# Substitutions in a minibinder for a VOC domain protein

The starting design is a 74-residue minibinder that sits against strands and a neighbouring helical patch of its target, a VOC domain-containing protein from Alphaproteobacteria. Every structure and binding effect described here is computed, not measured.

Target: MIYQVTANLAVDRIEPSIAFFEKVGFEVSVQVPEDDHIGFAILVHGSNQVMLQTRTCLIADDAAFAAAAATGPVMLFITVPSLADIVAKLEGQTIILKERETFYGAKEVTYSEPGGHFVTFAEFAEQETE

Starting binder: QSAKAYIKDLNLVIDMKKGAPASELVALIQKYRPELEAIYKAQGLEPKDGNPYTSEEGYTKDGIQRITLSFKLQ

Folding the sequences together gives this model.
């Protein structure tokens, strides 16, 4: 039995990544300070969660995470009702893969979020009524 | 040792020794969620669906970092 899976994105600074996810409707649920900045945060959109953690906080949790803190990036796949709304909200953000249609019937755009992780937003066509 | 939690009124209070792992915070939040939900419902309060937690951050008189969690309501 699994209750939930949540990605934990290792970044150098959390605040720019928070700003990216807030543009698309995530909110900070929990945050933990590290010195004069945020060291760990849980972002939520309904029942969806993403965690952000500074590399220094992650290594301080346990030195065994040093290798994991050095790896990159996480690739997120986020389904949305309107890709056009996402693109408008993320104006000026770095696009890695421009909008395209896929063989499985999605319109997609992939961004590099400020922490260096990749986020694909996908809109699937409704086959029945809207 | 690293992080300790208890419920007071409508709050989950987590006191974190400096450097306490984030995994301990997450585990304590998950552990205490059913009890906190029961307390809210016993008072006729309905937490929002999904993840209703919101946090406030501070320090105890002894300098321990304190994360105080409550539910956002319907």
């Amino acid at each position: 039995m699994i209750y939930q899976v949540t990605a934990n994105l290792a970044v150098d600074r959390i605040e720019p990544s928070i700003a990216f996810f807030e543009k698309v409707g995530f909110e900070v649920s929990v945050q933990v300070p590290e010195d004069d900045h945020i060291g760990f945060a849980i972002l939520v959109h309904g029942s969806n969660q993403v965690m952000l953690q500074t590399r220094t906080c992650l290594i301080a949790d346990d030195a065994a995470f040093a290798a994991a803190a050095a790896t990159g990036p996480v690739m997120l796949f986020i389904t949305v009702p309107s890709l056009a709304d996402i693109v408008a909200k993320l104006e000026g953000q770095t696009i890695i893969l421009k909008e395209r249609e896929t063989f499985y019937g999605a319109k997609e755009v992939t961004y590099s979020e400020p922490g260096g992780h990749f986020v694909t937003f996908a809109e699937f066509a409704e086959q029945e009524t809207e | 040792q690293s992080a300790k939690a208890y419920i007071k009124d409508l709050n989950l209070v987590i006191d974190m020794k400096k450097g306490a792992p984030a995994s301990e915070l997450v585990a304590l939040i998950q552990k205490y969620r059913p009890e906190l939900e029961a307390i809210y419902k016993a008072q006729g309060l309905e937490p929002k669906d999904g993840n209703p937690y919101t946090s406030e951050e501070g320090y105890t008189k002894d300098g321990i970092q304190r994360i105080t969690l409550s539910f956002k309501l319907q």

In binder helix 1, A22, L25 and V26 gather around target F40, while P21 and the backbone of A22 meet target D61. Binder strand 3 hydrogen-bonds to target S29 and Q31. Binder I29 and L69 rest on target V30, and binder K72 forms a salt bridge with target E27.

Below, residues belong to the binder unless marked as the target's. The starting design is the first lead, and substitutions carry forward only when a design becomes the current lead.

## V26G

V26, in helix 1, lies against target F40. Is predicted binding gained or reduced with V26G?

Prediction: Greatly reduced. No reliable bound arrangement emerges. Glycine removes a hydrophobic side chain and tends to loosen helices, and either effect could contribute.

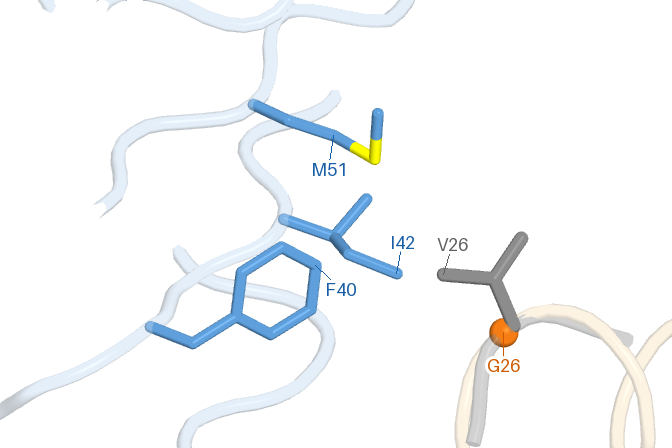
V26G overlaid on the earlier pose near target F40, I42 and M51, with the old side chain gray, the new residue orange and the target blue. These views use one predicted model apiece and draw its polar contacts as dashes; the description keeps to bonds found in a majority of the models.

## Q65I

Q65, in strand 4, grazes target V32 and P33. What does Q65I do to modelled binding?

Prediction: It leaves binding about unchanged. I65 and Y59 both settle against target P33, but the added nonpolar contact brings no evident benefit.

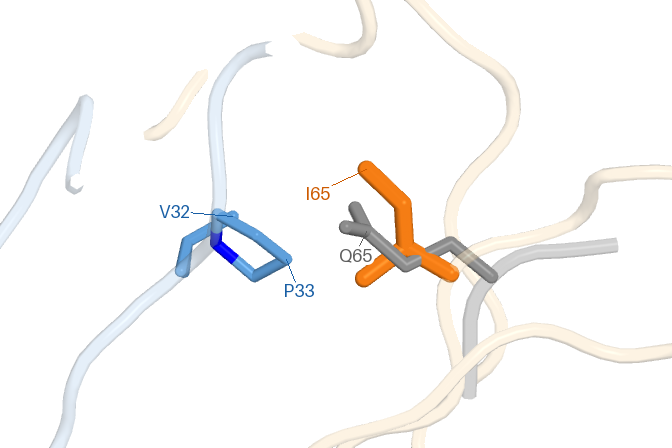
Q65I beside target V32 and P33.

## M16K, G19L and L69N

M16 in strand 2 skims target V32, loop residue G19 has no lasting contact, and L69 in strand 4 rests on target V30. Is predicted binding diminished in the M16K, G19L, L69N design?

Prediction: Yes, sharply. The binder cannot be placed with confidence. Making two hydrophobic residues polar may be costly, as may losing a flexible glycine, but the effects cannot be separated.

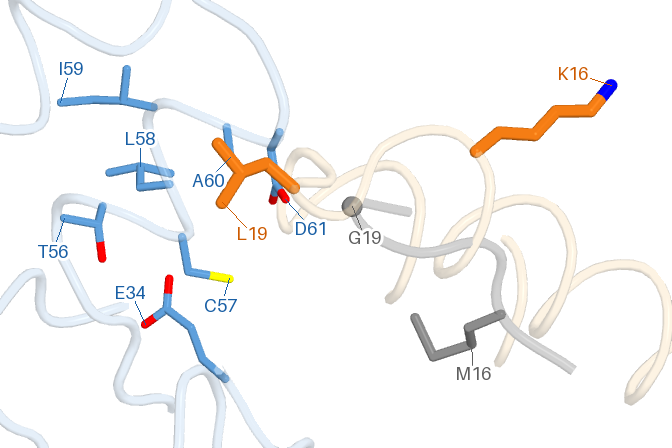
G19L and M16K overlaid on the earlier pose, with target E34 and T56 through D61.

## V26I

V26 presents a small branched side chain to target F40. Is V26I expected to strengthen binding?

Prediction: No, it probably weakens it. I26 keeps target F40 and also reaches target M51, so the contacts do not explain the loss. The extra bulk may fit awkwardly.

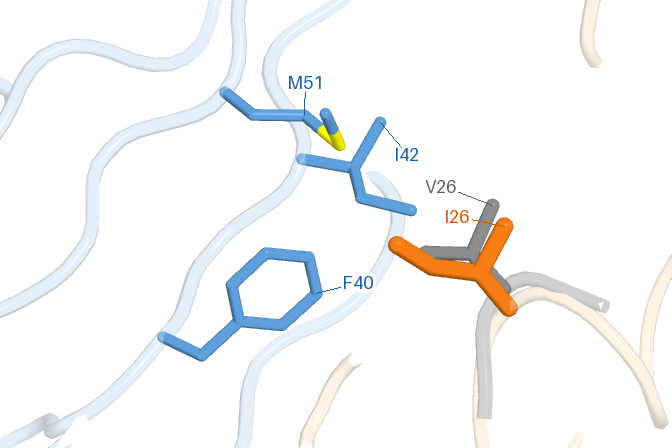
V26I with target F40, I42 and M51.

## Q65L

Q65 only brushes target V32 and P33. If Q65L were the only difference from the current lead, would computed binding remain the same?

Prediction: Yes, roughly. L65 leans on target P33, as isoleucine does, suggesting again that covering this proline adds little.

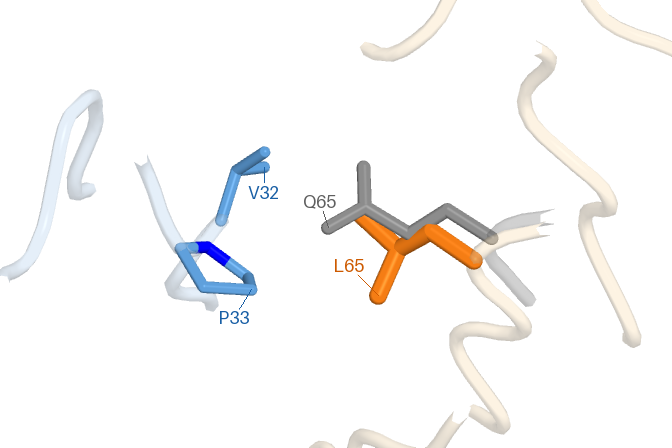
Q65L near target V32 and P33.

## I29Q

I29, in helix 1, contacts target V30. Is modelled binding gained or reduced with I29Q?

Prediction: Gained, and this design becomes the current lead. Q29 merely grazes target I42. However, V26 now reaches target M51 and Y53 lies against target S29 and V30, while L25 leaves target F40. The benefit may come from this resettling of the interface.

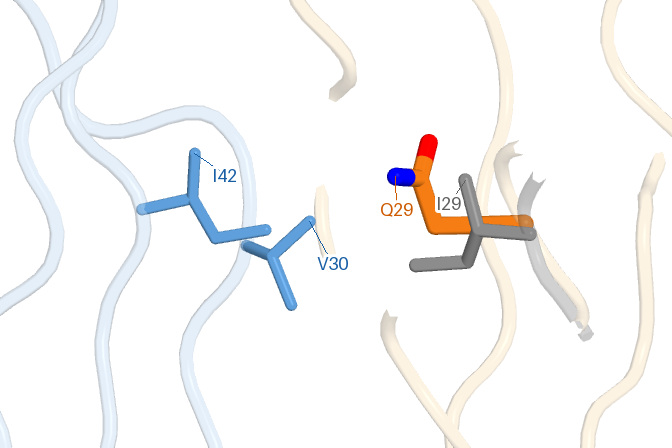
I29Q with target V30 and I42.

## E57L

E57, in strand 3, lies across target Q31 and P33. What does E57L do to predicted binding?

Prediction: It severely impairs binding. L57 retains only target P33. S55 loses target V30 and its hydrogen bond to the target Q31 backbone, and P52 leaves target E27. A polar residue here may help keep the strand aligned.

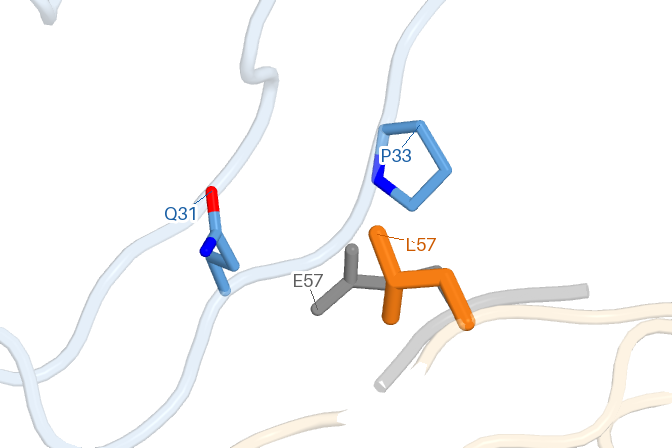
E57L beside target Q31 and P33.

## A22M

A22, in helix 1, touches target F40 and makes a backbone hydrogen bond to target D61. Is computed binding diminished in the A22M design?

Prediction: No, it is enhanced, and A22M joins I29Q in the current lead. M22 keeps the hydrogen bond and nestles among target V32, F40, Q53, C57 and D61, while L25 regains target F40. The long, flexible side chain appears to fill a pocket that alanine leaves open.

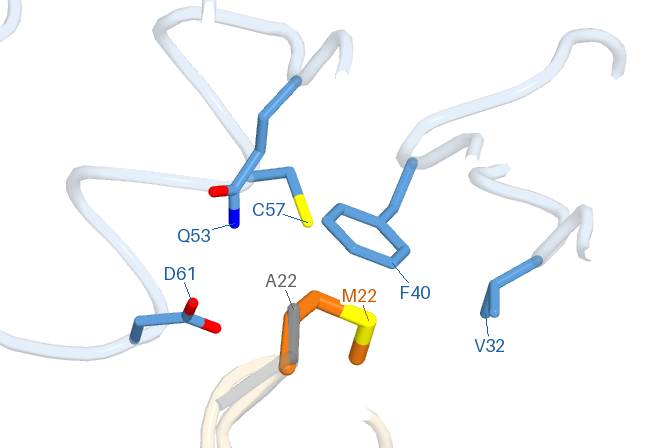
A22M among target V32, F40, Q53, C57 and D61.

## M22L, P52A and Y53L

M22 occupies that pocket, loop residue P52 meets target E27 and V44, and Y53 in strand 3 lies along target S29 and V30. Are M22L, P52A and Y53L together expected to strengthen binding?

Prediction: No, they probably weaken it greatly. No dependable pose is found. Both the pocket residue and the strand region change, so no single substitution can be blamed.

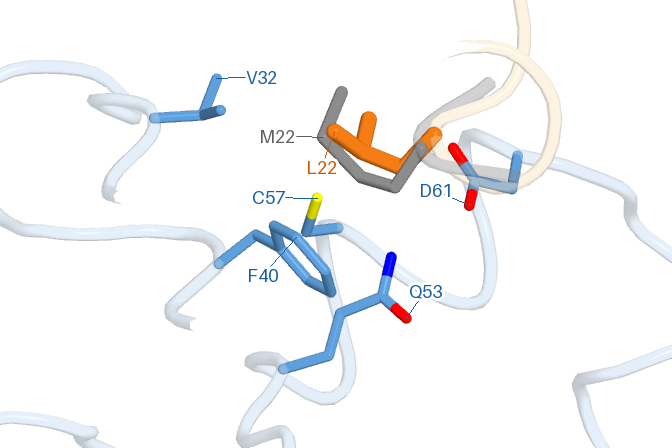
M22L with target V32, F40, Q53, C57 and D61.

## E57N

E57 contacts target Q31 and P33. If E57N were the only difference from the current lead, would predicted binding remain the same?

Prediction: Yes, about the same. N57 touches target P33 and hydrogen-bonds to the target Q31 backbone. Set beside E57L, this suggests that engaging target Q31 matters more than carrying a negative charge.

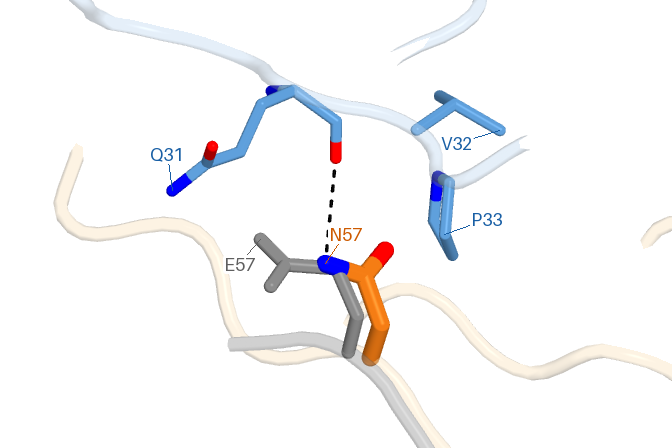
E57N alongside target Q31, V32 and P33.

## L69M

L69 reaches from strand 4 to target V30. Is computed binding gained or reduced with L69M?

Prediction: Reduced. M69 still meets target V30, and S55 gains a backbone hydrogen bond with target S29. Yet Y53 loses its packing against target S29 and V30, and P52 leaves target E27. Leucine's shape may support these neighbours better.

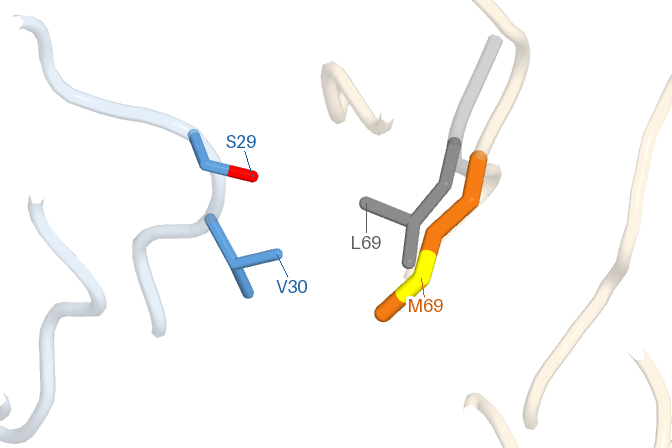
L69M near target S29 and V30.

## L69Y

L69 covers target V30 with a branched aliphatic side chain. What does L69Y do to modelled binding?

Prediction: It impairs binding. Y69 keeps target V30 and N51 gains target V44 and G46, but Y53 loses target V30 and its hydrogen bond to target S29. Target E27 loses P52 and comes close to the like-charged binder D49. The ring probably displaces this stretch of the binder.

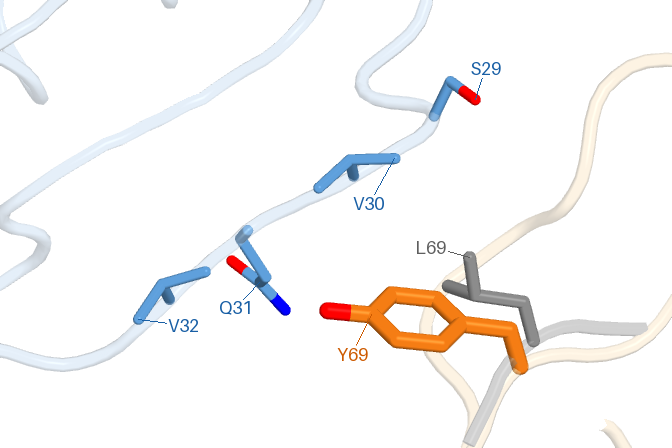
L69Y beside target S29 through V32.

## Q65F

Q65 sits at the fringe of target V32 and P33. Is predicted binding diminished in the Q65F design?

Prediction: Yes, diminished. F65 presses on both residues, but S55 loses its hold on target V30 and Q31, and E57 also leaves target Q31. Unlike isoleucine or leucine, the ring seems bulky enough to disturb strand 3.

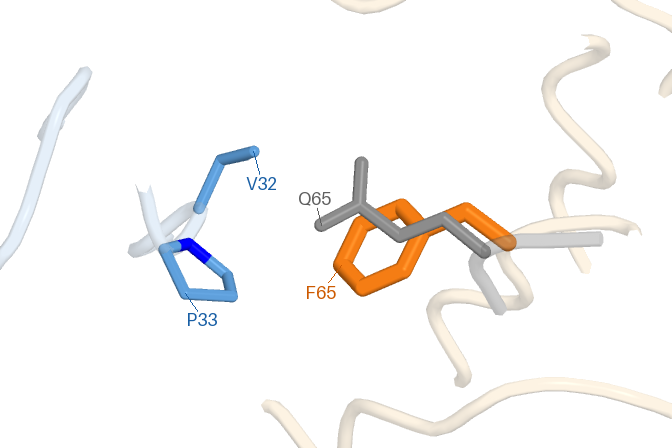
Q65F with target V32 and P33.

## P21K, Q29I and R33Q

Loop residue P21 rests on target D61. In helix 1, Q29 skims target I42 and R33 has no stable target contact. Are P21K, Q29I and R33Q expected to strengthen binding?

Prediction: Yes, and this design becomes the current lead. K21 keeps target D61 and adds a salt bridge to target D62. The restored I29 returns to target V30, while Y53 loses its packing on target S29 and V30. The new charge pair is a plausible cause, though no design isolates it.

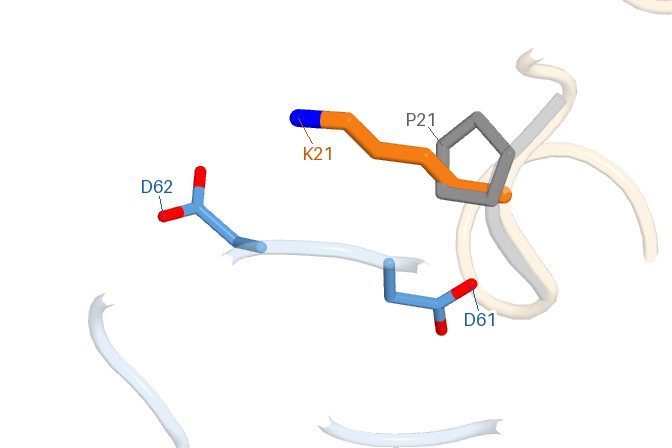
P21K beside target D61 and D62.

## M22N

M22 spans target V32, F40, Q53, C57 and D61. If M22N were the only difference from the current lead, would modelled binding remain the same?

Prediction: No, it would decrease. N22 keeps only target F40, although K21 gains a hydrogen bond to the target D61 backbone. Like alanine, asparagine is probably too short to fill the pocket.

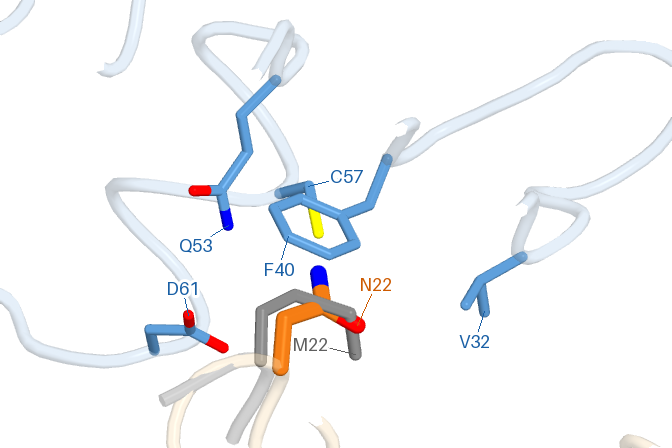
M22N among target V32, F40, Q53, C57 and D61.

## A20F, V26A and Q65L

Loop residue A20 brushes target D61, V26 lies on target F40, and Q65 now hydrogen-bonds to the target P33 backbone. Is predicted binding gained or reduced with A20F, V26A and Q65L?

Prediction: Greatly reduced. F20 still only brushes target D61, and A26 gives up target F40 for faint contact with target I42 and M51. L65 trades the hydrogen bond for packing, and I67 leaves target V32. The V26G result makes V26A a suspect, but its share is unknown.

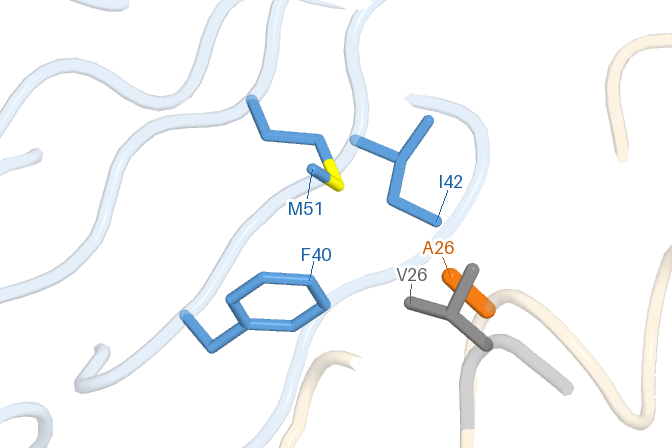
V26A near target F40, I42 and M51.

## K21R, Q30T and K72H

K21 engages target D61 and D62, and Q30 in helix 1 grazes target Q4. Loop residue K72 pairs with target E27 and hydrogen-bonds to the target V28 backbone. What do K21R, Q30T and K72H do to computed binding?

Prediction: They strongly impair it. R21 preserves the salt bridge to target D62, but neither T30 nor H72 holds a lasting contact. P52 leaves target E27 and S55 leaves target V30. Histidine is shorter than lysine and mostly neutral, so K72H is a likely, though unproven, contributor.

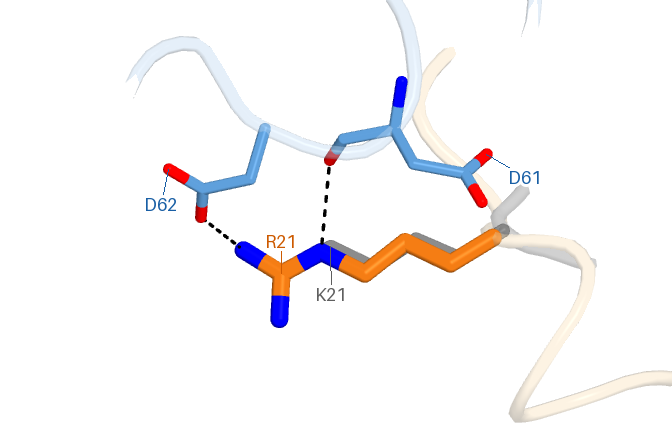
K21R with target D61 and D62.

## A20R, G50Q and S55Q

A20 skims target D61, and loop residue G50 skims target V44 and G46. S55, in strand 3, touches target V30 and hydrogen-bonds to the target Q31 backbone. Is modelled binding diminished in the A20R, G50Q, S55Q design?

Prediction: Yes, by a wide margin. R20 makes only glancing contacts, Q50 reaches target G46 and S47, and Q55 keeps the hydrogen bond but shifts its packing to target Q31. E57 loses target Q31, and both K48 and K72 lose their salt bridges to target E27. Together, the larger side chains may push this edge out of alignment.

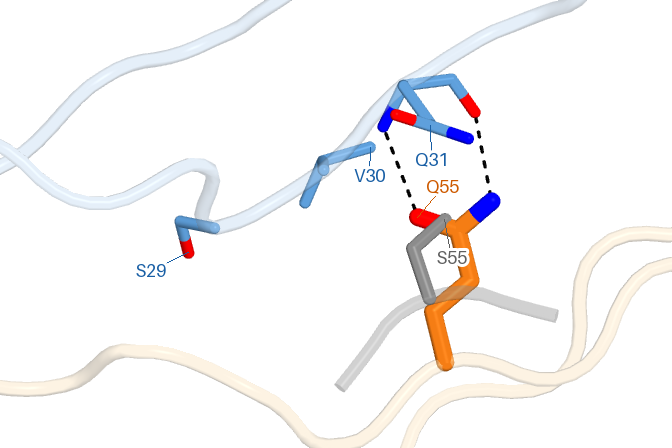
S55Q alongside target S29, V30 and Q31.

## The final design and what the target wants

The best design combines P21K, A22M and R33Q, with position 29 back to isoleucine. It is predicted to bind far better than the start, and its interface is modelled with confidence.

Final binder: QSAKAYIKDLNLVIDMKKGAKMSELVALIQKYQPELEAIYKAQGLEPKDGNPYTSEEGYTKDGIQRITLSFKLQ

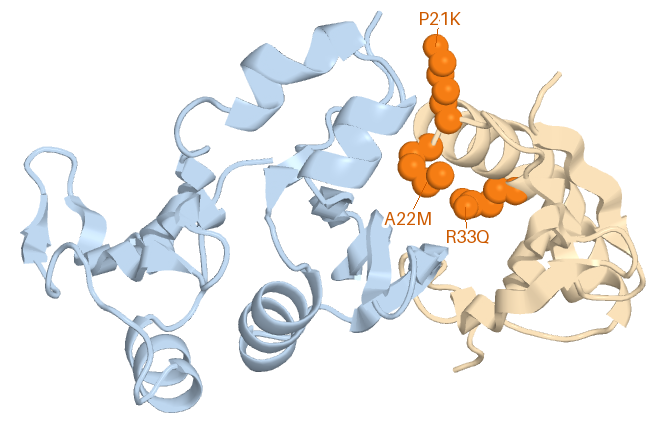
The final complex, with the target pale blue, the binder pale orange and the side chains changed by P21K, A22M and R33Q as orange spheres.

The predictions favor a closely fitted hydrophobic patch. A long, flexible M22 fills the pocket by target F40, supported by L25 and V26, and L69 covers target V30. Valine at 26 fares better than glycine or isoleucine, and leucine at 69 better than methionine or tyrosine. Position 29 is less settled, since glutamine and isoleucine each appear in an improved design.

Around this patch, the predictions favor a small polar S55 and either glutamate or asparagine at 57 beside target Q31. They also point to positive side chains at 21, facing target D62, and at 48 and 72, facing target E27. The evidence for S55 and these charges comes only from combined substitutions.

The changes to avoid are those that empty the pocket, put leucine at 57 or an aromatic ring at 65, or break the salt bridges to target E27. In these models, a new contact is seldom worth disturbing strand 3.